Covering a protein surface means stripping away its water, and every buried polar group then needs a new partner. The site on this target, a bacterial four helix bundle protein, mixes charged, polar and greasy side chains across helices and loops, so an antibody has several kinds of chemistry to satisfy at once.

Target sequence: MKLDEFGALIKANELFDLVVEDILALERSFGIRRLADQQVGTADFIAANIEEGYGRGSQRVYAQFLIIARGSAQETKGPYGRMKHWFSAEKIEARQSLCDEIIGILTATITTLKSK

Starting antibody Fv: VH: EVQLVESGGGLVQPGGSLRLSCAASGFTLGDDEMNWVRQAPGKGLEWVGEIDTIPGGTTTHYAESVKGRFTISRDDSKNSLYLQMNSLKTEDTAVYYCARGTIDIDDGSTVDFRLDPWGQGTTVTVSS VL: DIVMTQTPLSLSVTPGQPASISCKSSQSLLFDNGNTYLNWVLQKPGQSPQRLIYEVSNRDSGVPDRFSGSGSGTDFTLKISRVEAEDVGVYYCMQYYGDITFGQGTKLEIK

Backbone model:
Amino acid sequence: MKLDEFGALIKANELFDLVVEDILALERSFGIRRLADQQVGTADFIAANIEEGYGRGSQRVYAQFLIIARGSAQETKGPYGRMKHWFSAEKIEARQSLCDEIIGILTATITTLKSK
Amino acid sequence: EVQLVESGGGLVQPGGSLRLSCAASGFTLGDDEMNWVRQAPGKGLEWVGEIDTIPGGTTTHYAESVKGRFTISRDDSKNSLYLQMNSLKTEDTAVYYCARGTIDIDDGSTVDFRLDPWGQGTTVTVSS
Amino acid sequence: DIVMTQTPLSLSVTPGQPASISCKSSQSLLFDNGNTYLNWVLQKPGQSPQRLIYEVSNRDSGVPDRFSGSGSGTDFTLKISRVEAEDVGVYYCMQYYGDITFGQGTKLEIK
């Protein structure tokens, strides 16, 4: 599977765009800047780690970076659950669901890289 | 049973070339990480390089001590791994092993790596 | 390349006595996922290398409990609580954080 066809990377880029939209909507909101800055970083690290692992080129190293990318997806998911004062329950659920989709694809891919 | 058998070792002068072969049986080589490791007389193990395949293609990596002089390749039709050694030096004198790299990912979070199996080795002597 | 440095390079041990081997890496082997990519490998006389310990402290199947691994970051230790005659050989630490590198080896002999 080529990198631009990898569902986890496609969805990670989608998530990043949505996180940026969410953060821009908070532009002047009190009390959330630290979480907002952190959220952009953790969301970016999902795609960045998938790309780094792929570029390294061995199954062993790719698996290592996909495990990190999955951790970054979990770290993006968690803070949304604490943003109920700034975002609707519907938006929070949609963002967390997208993180879960990414986690699921990464987990399945990591399992496939296991020695046969 | 899964086996690896090296061949092609011998005596060669400094500056010369030699091609080692590693024949695999009991598994299909083309999907697995394959490694060359050498052991100089009275010395320890030294990783030489690897070849592996992921979605997107086949890649090779080399130890700095051999980069630019050694090339790893494989031929899926012969289920064989090769090490082309050029510009050989006396410090390249060693027993050369091929070894399969295998991973197991425990609970999807730990990358457990081993080299198994190893071949029996083939001896390369670089001497004037 | 990550340099792996073992000490001592040679051990001569009376049966029943403990042994300890140190391994230091030129950079941290701790990955961002919390895993540390350090194995211990034994090459017995006339045999292929065999893994003893994976990821710092986990004994491979069939490895006696007198072998233990510990450490973190850049400093790692293999201990044998009571050396037996079958333990002779050369012990290597091996990292797989990126490209593979081995320590120089520690030859263990019986006195």
């Amino acid at each position: 599977m080529k990198l631009d066809e990898f569902g986890a990377l496609i969805k990670a880029n989608e998530l990043f765009d949505l996180v940026v939209e969410d953060i821009l909507a908070l532009e002047r909101s009190f009390g959330i800047r630290r979480l907002a800055d952190q959220q952009v970083g953790t969301a970016d690290f999902i795609a960045a780690n998938i790309e780094e692992g792929y570029g390294r080129g061995s199954q062993r190293v790719y698996a290592q970076f996909l495990i990190i990318a999955r951790g970054s997806a979990q770290e993006t998911k968690g803070p949304y659950g604490r943003m109920k004062h700034w975002f609707s329950a519907e938006k929070i659920e949609a963002r967390q669901s997208l993180c879960d989709e990414i986690i699921g694809i990464l987990t399945a891919t990591i399992t496939t890289l296991k020695s046969k | 049973e899964v086996q690896l058998v090296e061949s092609g070792g011998g005596l060669v002068q400094p500056g010369g070339s030699l091609r080692l072969s590693c024949a695999a049986s009991g598994f299909t080589l083309g999907d697995d990480e394959m490694n060359w490791v050498r052991q100089a007389p009275g010395k320890g193990l030294e990783w030489v390089g690897e070849i592996d395949t992921i979605p997107g293609g086949t890649t090779t990596h080399y130890a700095e001590s051999v980069k630019g002089r050694f090339t790893i390749s494989r031929d899926d039709s012969k289920n064989s791994l090769y090490l082309q050694m050029n510009s050989l030096k006396t410090e390249d004198t060693a027993v050369y092993y091929c070894a399969r790299g295998t991973i197991d990912i425990d609970d999807g979070s730990t990358v457990d790596f081993r080299l198994d199996p190893w071949g029996q080795g083939t001896t390369v002597t670089v001497s004037s | 390349d990550i340099v792996m440095t073992q000490t001592p390079l040679s051990l001569s041990v009376t049966p029943g006595q403990p042994a300890s081997i140190s391994c230091k890496s030129s950079q941290s082997l701790l990955f961002d996922n919390g895993n540390t990519y350090l194995n211990w490998v034994l090459q017995k006389p006339g045999q292929s290398p065999q893994r003893l310990i994976y990821e710092v402290s986990n004994r491979d199947s069939g490895v006696p409990d007198r072998f233990s691994g510990s450490g973190s970051g850049t400093d790692f230790t293999l201990k044998i609580s009571r050396v037996e005659a079958e333990d002779v050989g050369v012990y290597y630490c091996m990292q797989y954080y990126g490209d593979i590198t081995f320590g120089q080896g520690t030859k263990l002999e019986i006195k």

All structures and binding outcomes here are computed predictions, not measurements. Residues are numbered sequentially along each chain, not by an antibody convention. Each candidate is built on, and compared with, the best design so far, called the working design. At first that is the starting antibody, which cannot be placed on the target with confidence.

## Candidate 1: heavy-chain G108S

Heavy-chain G108S has essentially no effect on predicted binding. Serine adds a small hydroxyl-bearing side chain to CDR-H3 and restricts its backbone, but neither version docks reliably, so there are no contacts to compare. Glycine stays.

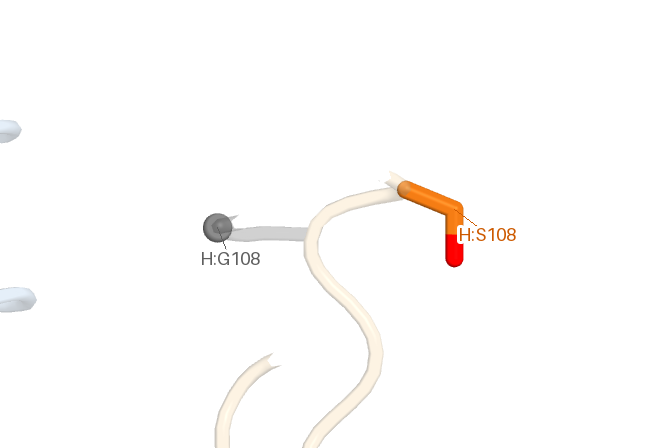
Heavy-chain G108S in overlay, with the old residue gray and the new one orange; target residues, blue in close-ups, are too distant to appear. Throughout, dashed lines are the polar contacts of just the one model drawn; a bond that most other predictions lack is treated as absent in the text.

## Candidate 2: heavy-chain V111T

Consider heavy-chain V111T, which is predicted to worsen binding. Threonine keeps valine's branched shape in CDR-H3 while trading a methyl for a hydroxyl. Losing hydrophobic surface may matter, but with both poses uncertain, contacts cannot confirm it. Valine stays.

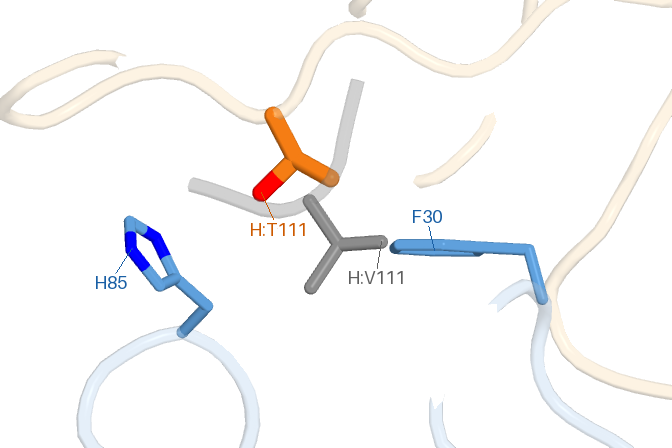
Heavy-chain V111T in overlay, with target Phe30 and His85.

## Candidate 3: heavy-chain S109T/light-chain Y97R

Heavy-chain S109T/light-chain Y97R appears to leave modelled binding about the same. The pair adds a methyl to CDR-H3 and swaps an aromatic ring for a positive charge in CDR-L3. The antibody still finds no convincing position, and neither mutation is kept.

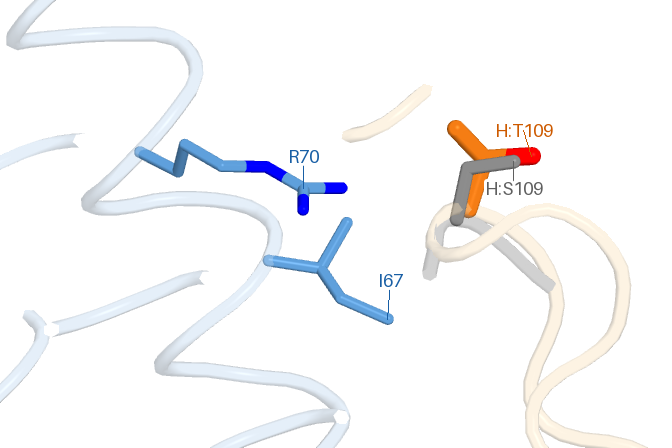
Heavy-chain S109T, with target Ile67 and Arg70.

## Candidate 4: light-chain Y97H

What light-chain Y97H does, basically, is reduce predicted binding. Histidine gives CDR-L3 a smaller, more polar ring, though without a dependable pose on either side, the cause remains open. Tyrosine stays.

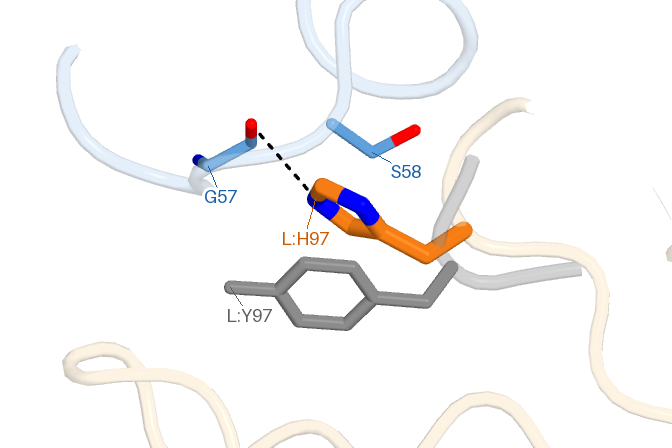
Light-chain Y97H in overlay, with target Gly57 and Ser58.

## Candidate 5: heavy-chain T53M

Heavy-chain T53M improves predicted binding. The previously unsettled antibody now takes up a credible pose, in which the backbone of this CDR-H2 residue hydrogen bonds to target Gln59. That bond does not use methionine's side chain, so the benefit may be indirect: perhaps removing threonine's branch next to the backbone lets the loop sit differently. This becomes the working design.

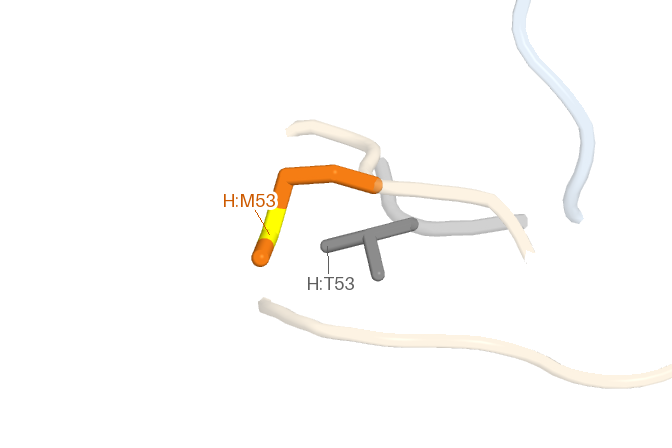
Heavy-chain T53M, with no target residue near enough to draw.

## Candidate 6: heavy-chain F113D

Consider heavy-chain F113D, which sharply worsens computed binding. In CDR-H3, the phenylalanine rests against target Arg60; with aspartate, the pose becomes unreliable. An acid beside arginine sounds attractive, but arginine also offers a flat face and a hydrocarbon stem, which a ring probably covers better. Phenylalanine stays.

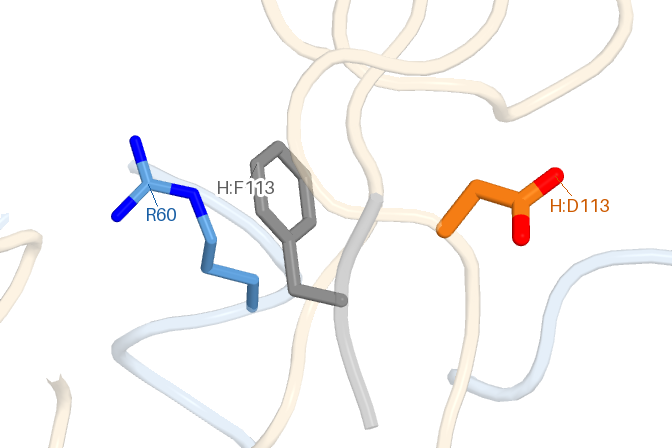
Heavy-chain F113D overlaid on the earlier pose, with target Arg60.

## Candidate 7: heavy-chain R100E

Heavy-chain R100E appears to impair predicted binding severely. This CDR-H3 arginine has no consistent contact with the target, yet reversing its charge leaves the antibody without a clear placement. Direct contacts do not explain the loss; arginine may help organize a loop already rich in aspartates. The mutation is dropped.

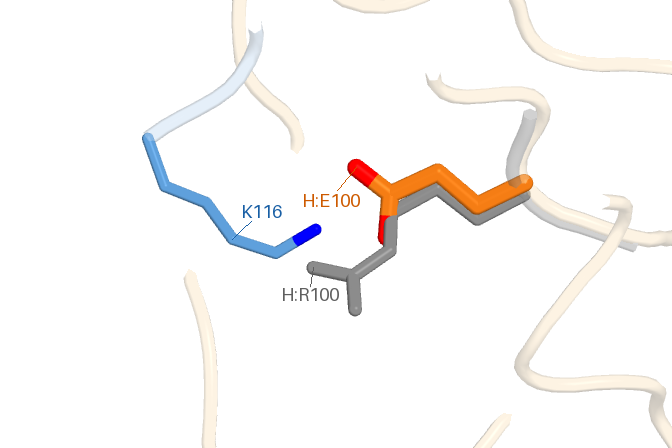
Heavy-chain R100E overlaid on the earlier pose, with target Lys116.

## Candidate 8: heavy-chain D104L/G108A

What heavy-chain D104L/G108A does is cut modelled binding drastically. Beforehand, heavy-chain Asp104 forms a salt bridge with target Lys114, and the backbone of heavy-chain Gly108 hydrogen bonds to target Arg70. Afterward, no trustworthy pose remains. Leucine cannot pair with a charge, and alanine may restrict a bend in CDR-H3. Either could be responsible, and both are discarded.

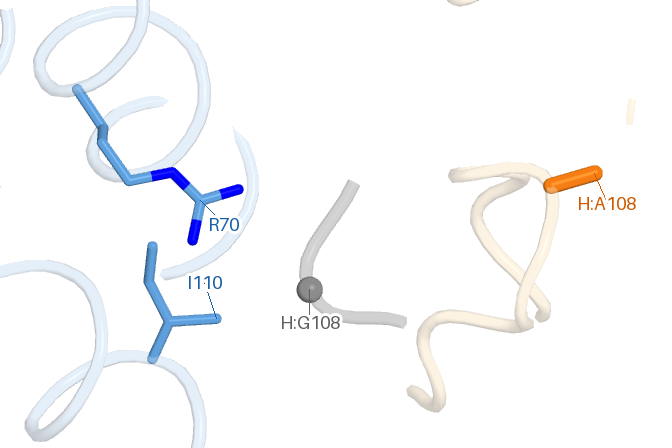
Heavy-chain G108A overlaid on the earlier pose, with target Arg70 and Ile110.

## Candidate 9: heavy-chain D32Q/light-chain Y96H

Heavy-chain D32Q/light-chain Y96H strengthens predicted binding. In CDR-H1, the aspartate only grazes target Ser115, and glutamine similarly brushes Ser115 and Lys116.

More changes in CDR-L3. Histidine preserves tyrosine's packing against target Arg60 and its backbone hydrogen bond to target Gln64, then adds a backbone bond to Arg60 and a side-chain bond to Gln64. The backbone of light-chain Tyr97 also gains a bond to that glutamine. A compact ring that can donate or accept hydrogen bonds plausibly suits this polar spot, but the two mutations arrive together, so neither gets sole credit. Both join the working design.

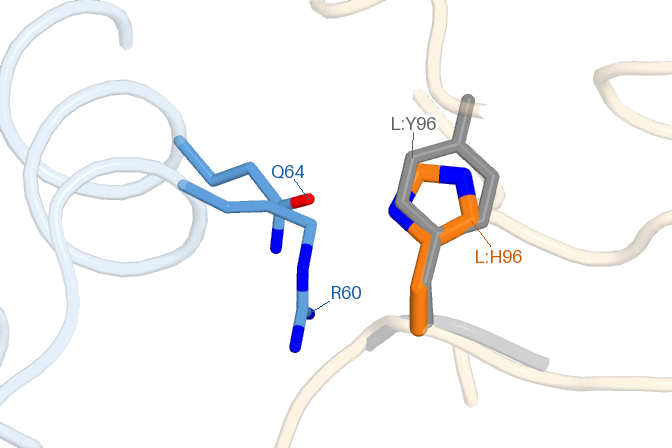
Light-chain Y96H, with target Arg60 and Gln64.

## Candidate 10: heavy-chain I103P/light-chain G98Y

Consider heavy-chain I103P/light-chain G98Y, which is expected to make binding far worse. The CDR-H3 isoleucine lies against target Gln59 and Arg60 and hydrogen bonds through its backbone to target Ser115. The CDR-L3 glycine's backbone bonds to Arg60. With both replaced, the docking becomes uncertain. Proline lacks a backbone NH and tyrosine needs much more room than glycine, so either could disrupt the fit. Neither is kept.

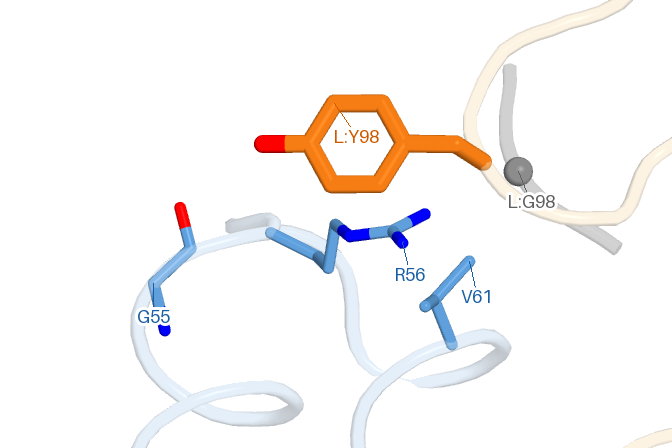
Light-chain G98Y overlaid on the earlier pose, with target Gly55, Arg56 and Val61.

## Candidate 11: light-chain Y97R

Light-chain Y97R appears to impair computed binding badly. The tyrosine's backbone bonds to target Gln64, whereas the arginine variant has no dependable pose. Repulsion from nearby target Arg56 is one possibility. The same mutation made little difference in candidate 3, but there it had a partner mutation and no settled interface to disturb. Tyrosine stays.

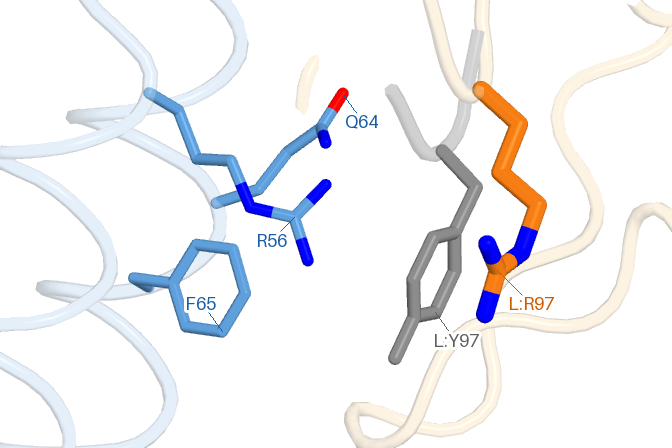
Light-chain Y97R, with target Arg56, Gln64 and Phe65.

## Candidate 12: light-chain D32I

What light-chain D32I does is greatly reduce predicted binding. The CDR-L1 aspartate only skims target Ile68, and offering that greasy residue a greasy partner leaves the pose in doubt. So slight a contact does not explain the result; aspartate may support the loop's shape or favor its exposure to water. It stays.

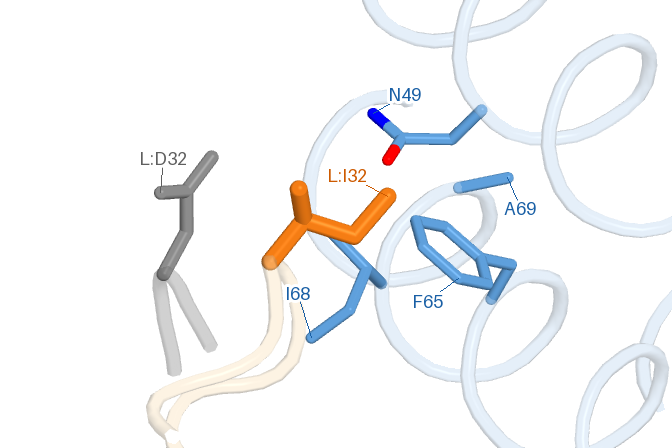
Light-chain D32I overlaid on the earlier pose, with target Asn49, Phe65, Ile68 and Ala69.

## Candidate 13: heavy-chain G101V/light-chain Y37N

Heavy-chain G101V/light-chain Y37N weakens modelled binding by a wide margin. The CDR-H3 position makes only glancing contact with target Ser115, whether glycine or valine. In CDR-L1, tyrosine presses against target Gln64, which the shorter asparagine hardly reaches, and light-chain His96 and Tyr97 lose their hydrogen bonds to that glutamine. The ring may hold Gln64 in place for its other partners, although valine could share the blame. Both mutations are dropped.

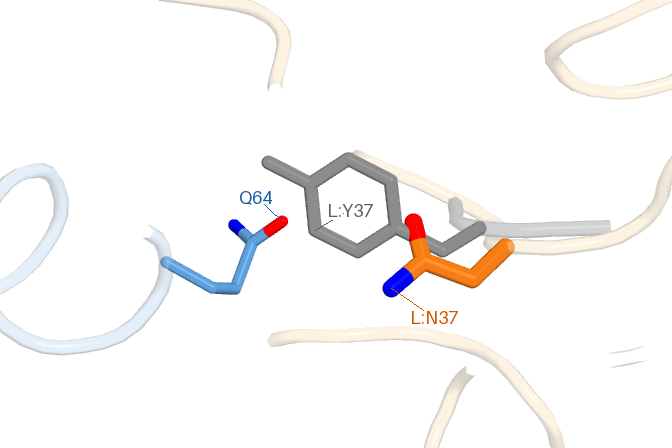
Light-chain Y37N, with target Gln64.

## Candidate 14: heavy-chain P55L

Consider heavy-chain P55L, which is predicted to improve binding. In CDR-H2, proline sits against target Met1 and Tyr62. Leucine keeps both the packing and a backbone-to-backbone hydrogen bond with Met1, and exchanges Tyr62 for target Leu3, Phe6 and Tyr54. Its longer side chain probably fills this hydrophobic patch better.

Contacts shift elsewhere too. Heavy-chain Gln32 gains a hydrogen bond to target Ser115, and heavy-chain Glu33 gains packing and a backbone bond with target Gln59. Heavy-chain Asp52 loses a hydrogen bond to Gln59, and light-chain His96 loses its backbone bonds to target Arg60 and Gln64. The mutation is kept.

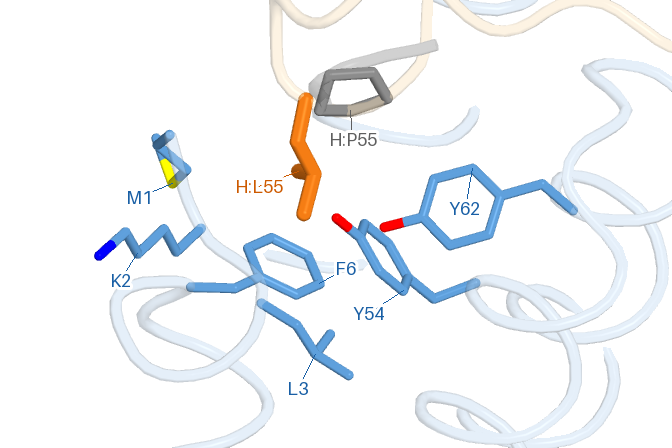
Heavy-chain P55L, with target Met1, Lys2, Leu3, Phe6, Tyr54 and Tyr62.

## What this target wants

The best design carries heavy-chain D32Q/T53M/P55L and light-chain Y96H. Its predicted binding is far better than the starting antibody's, though confidence in the modelled interface is only moderate.

Final sequence: VH: EVQLVESGGGLVQPGGSLRLSCAASGFTLGDQEMNWVRQAPGKGLEWVGEIDMILGGTTTHYAESVKGRFTISRDDSKNSLYLQMNSLKTEDTAVYYCARGTIDIDDGSTVDFRLDPWGQGTTVTVSS VL: DIVMTQTPLSLSVTPGQPASISCKSSQSLLFDNGNTYLNWVLQKPGQSPQRLIYEVSNRDSGVPDRFSGSGSGTDFTLKISRVEAEDVGVYYCMQHYGDITFGQGTKLEIK

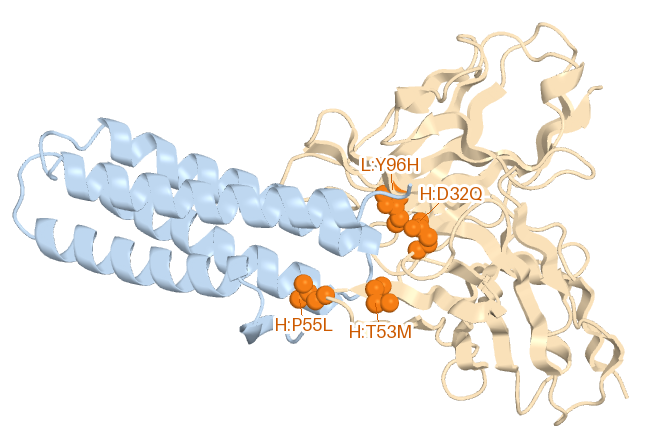
The whole final complex, with the target pale blue, the antibody pale orange and the side chains that differ from the start as orange spheres.

The predictions favor hydrophobic side chains in CDR-H2: methionine at heavy-chain 53, and leucine at heavy-chain 55 to reach the patch around target Leu3, Phe6 and Tyr54. They also favor keeping aromatic rings against long polar side chains, with heavy-chain Phe113 on target Arg60 and, less certainly, light-chain Tyr37 on target Gln64. Heavy-chain Gln32 and light-chain His96 are favored as a pair.

In the model, acids work through specific partners: heavy-chain Glu33 and Glu50 with target Arg60, and heavy-chain Asp104 with target Lys114. Backbone hydrogen bonds from heavy-chain Ile103 and Gly108 and light-chain Gly98 argue against proline at the first and added bulk at the glycines, though the losses there come from paired mutations.

The predictions disfavor acids at heavy-chain 100 and 113, threonine for heavy-chain Val111, histidine or arginine for light-chain Tyr97, and isoleucine for light-chain Asp32. Although this site is rich in arginine and lysine, extra negative charge alone is not expected to improve binding.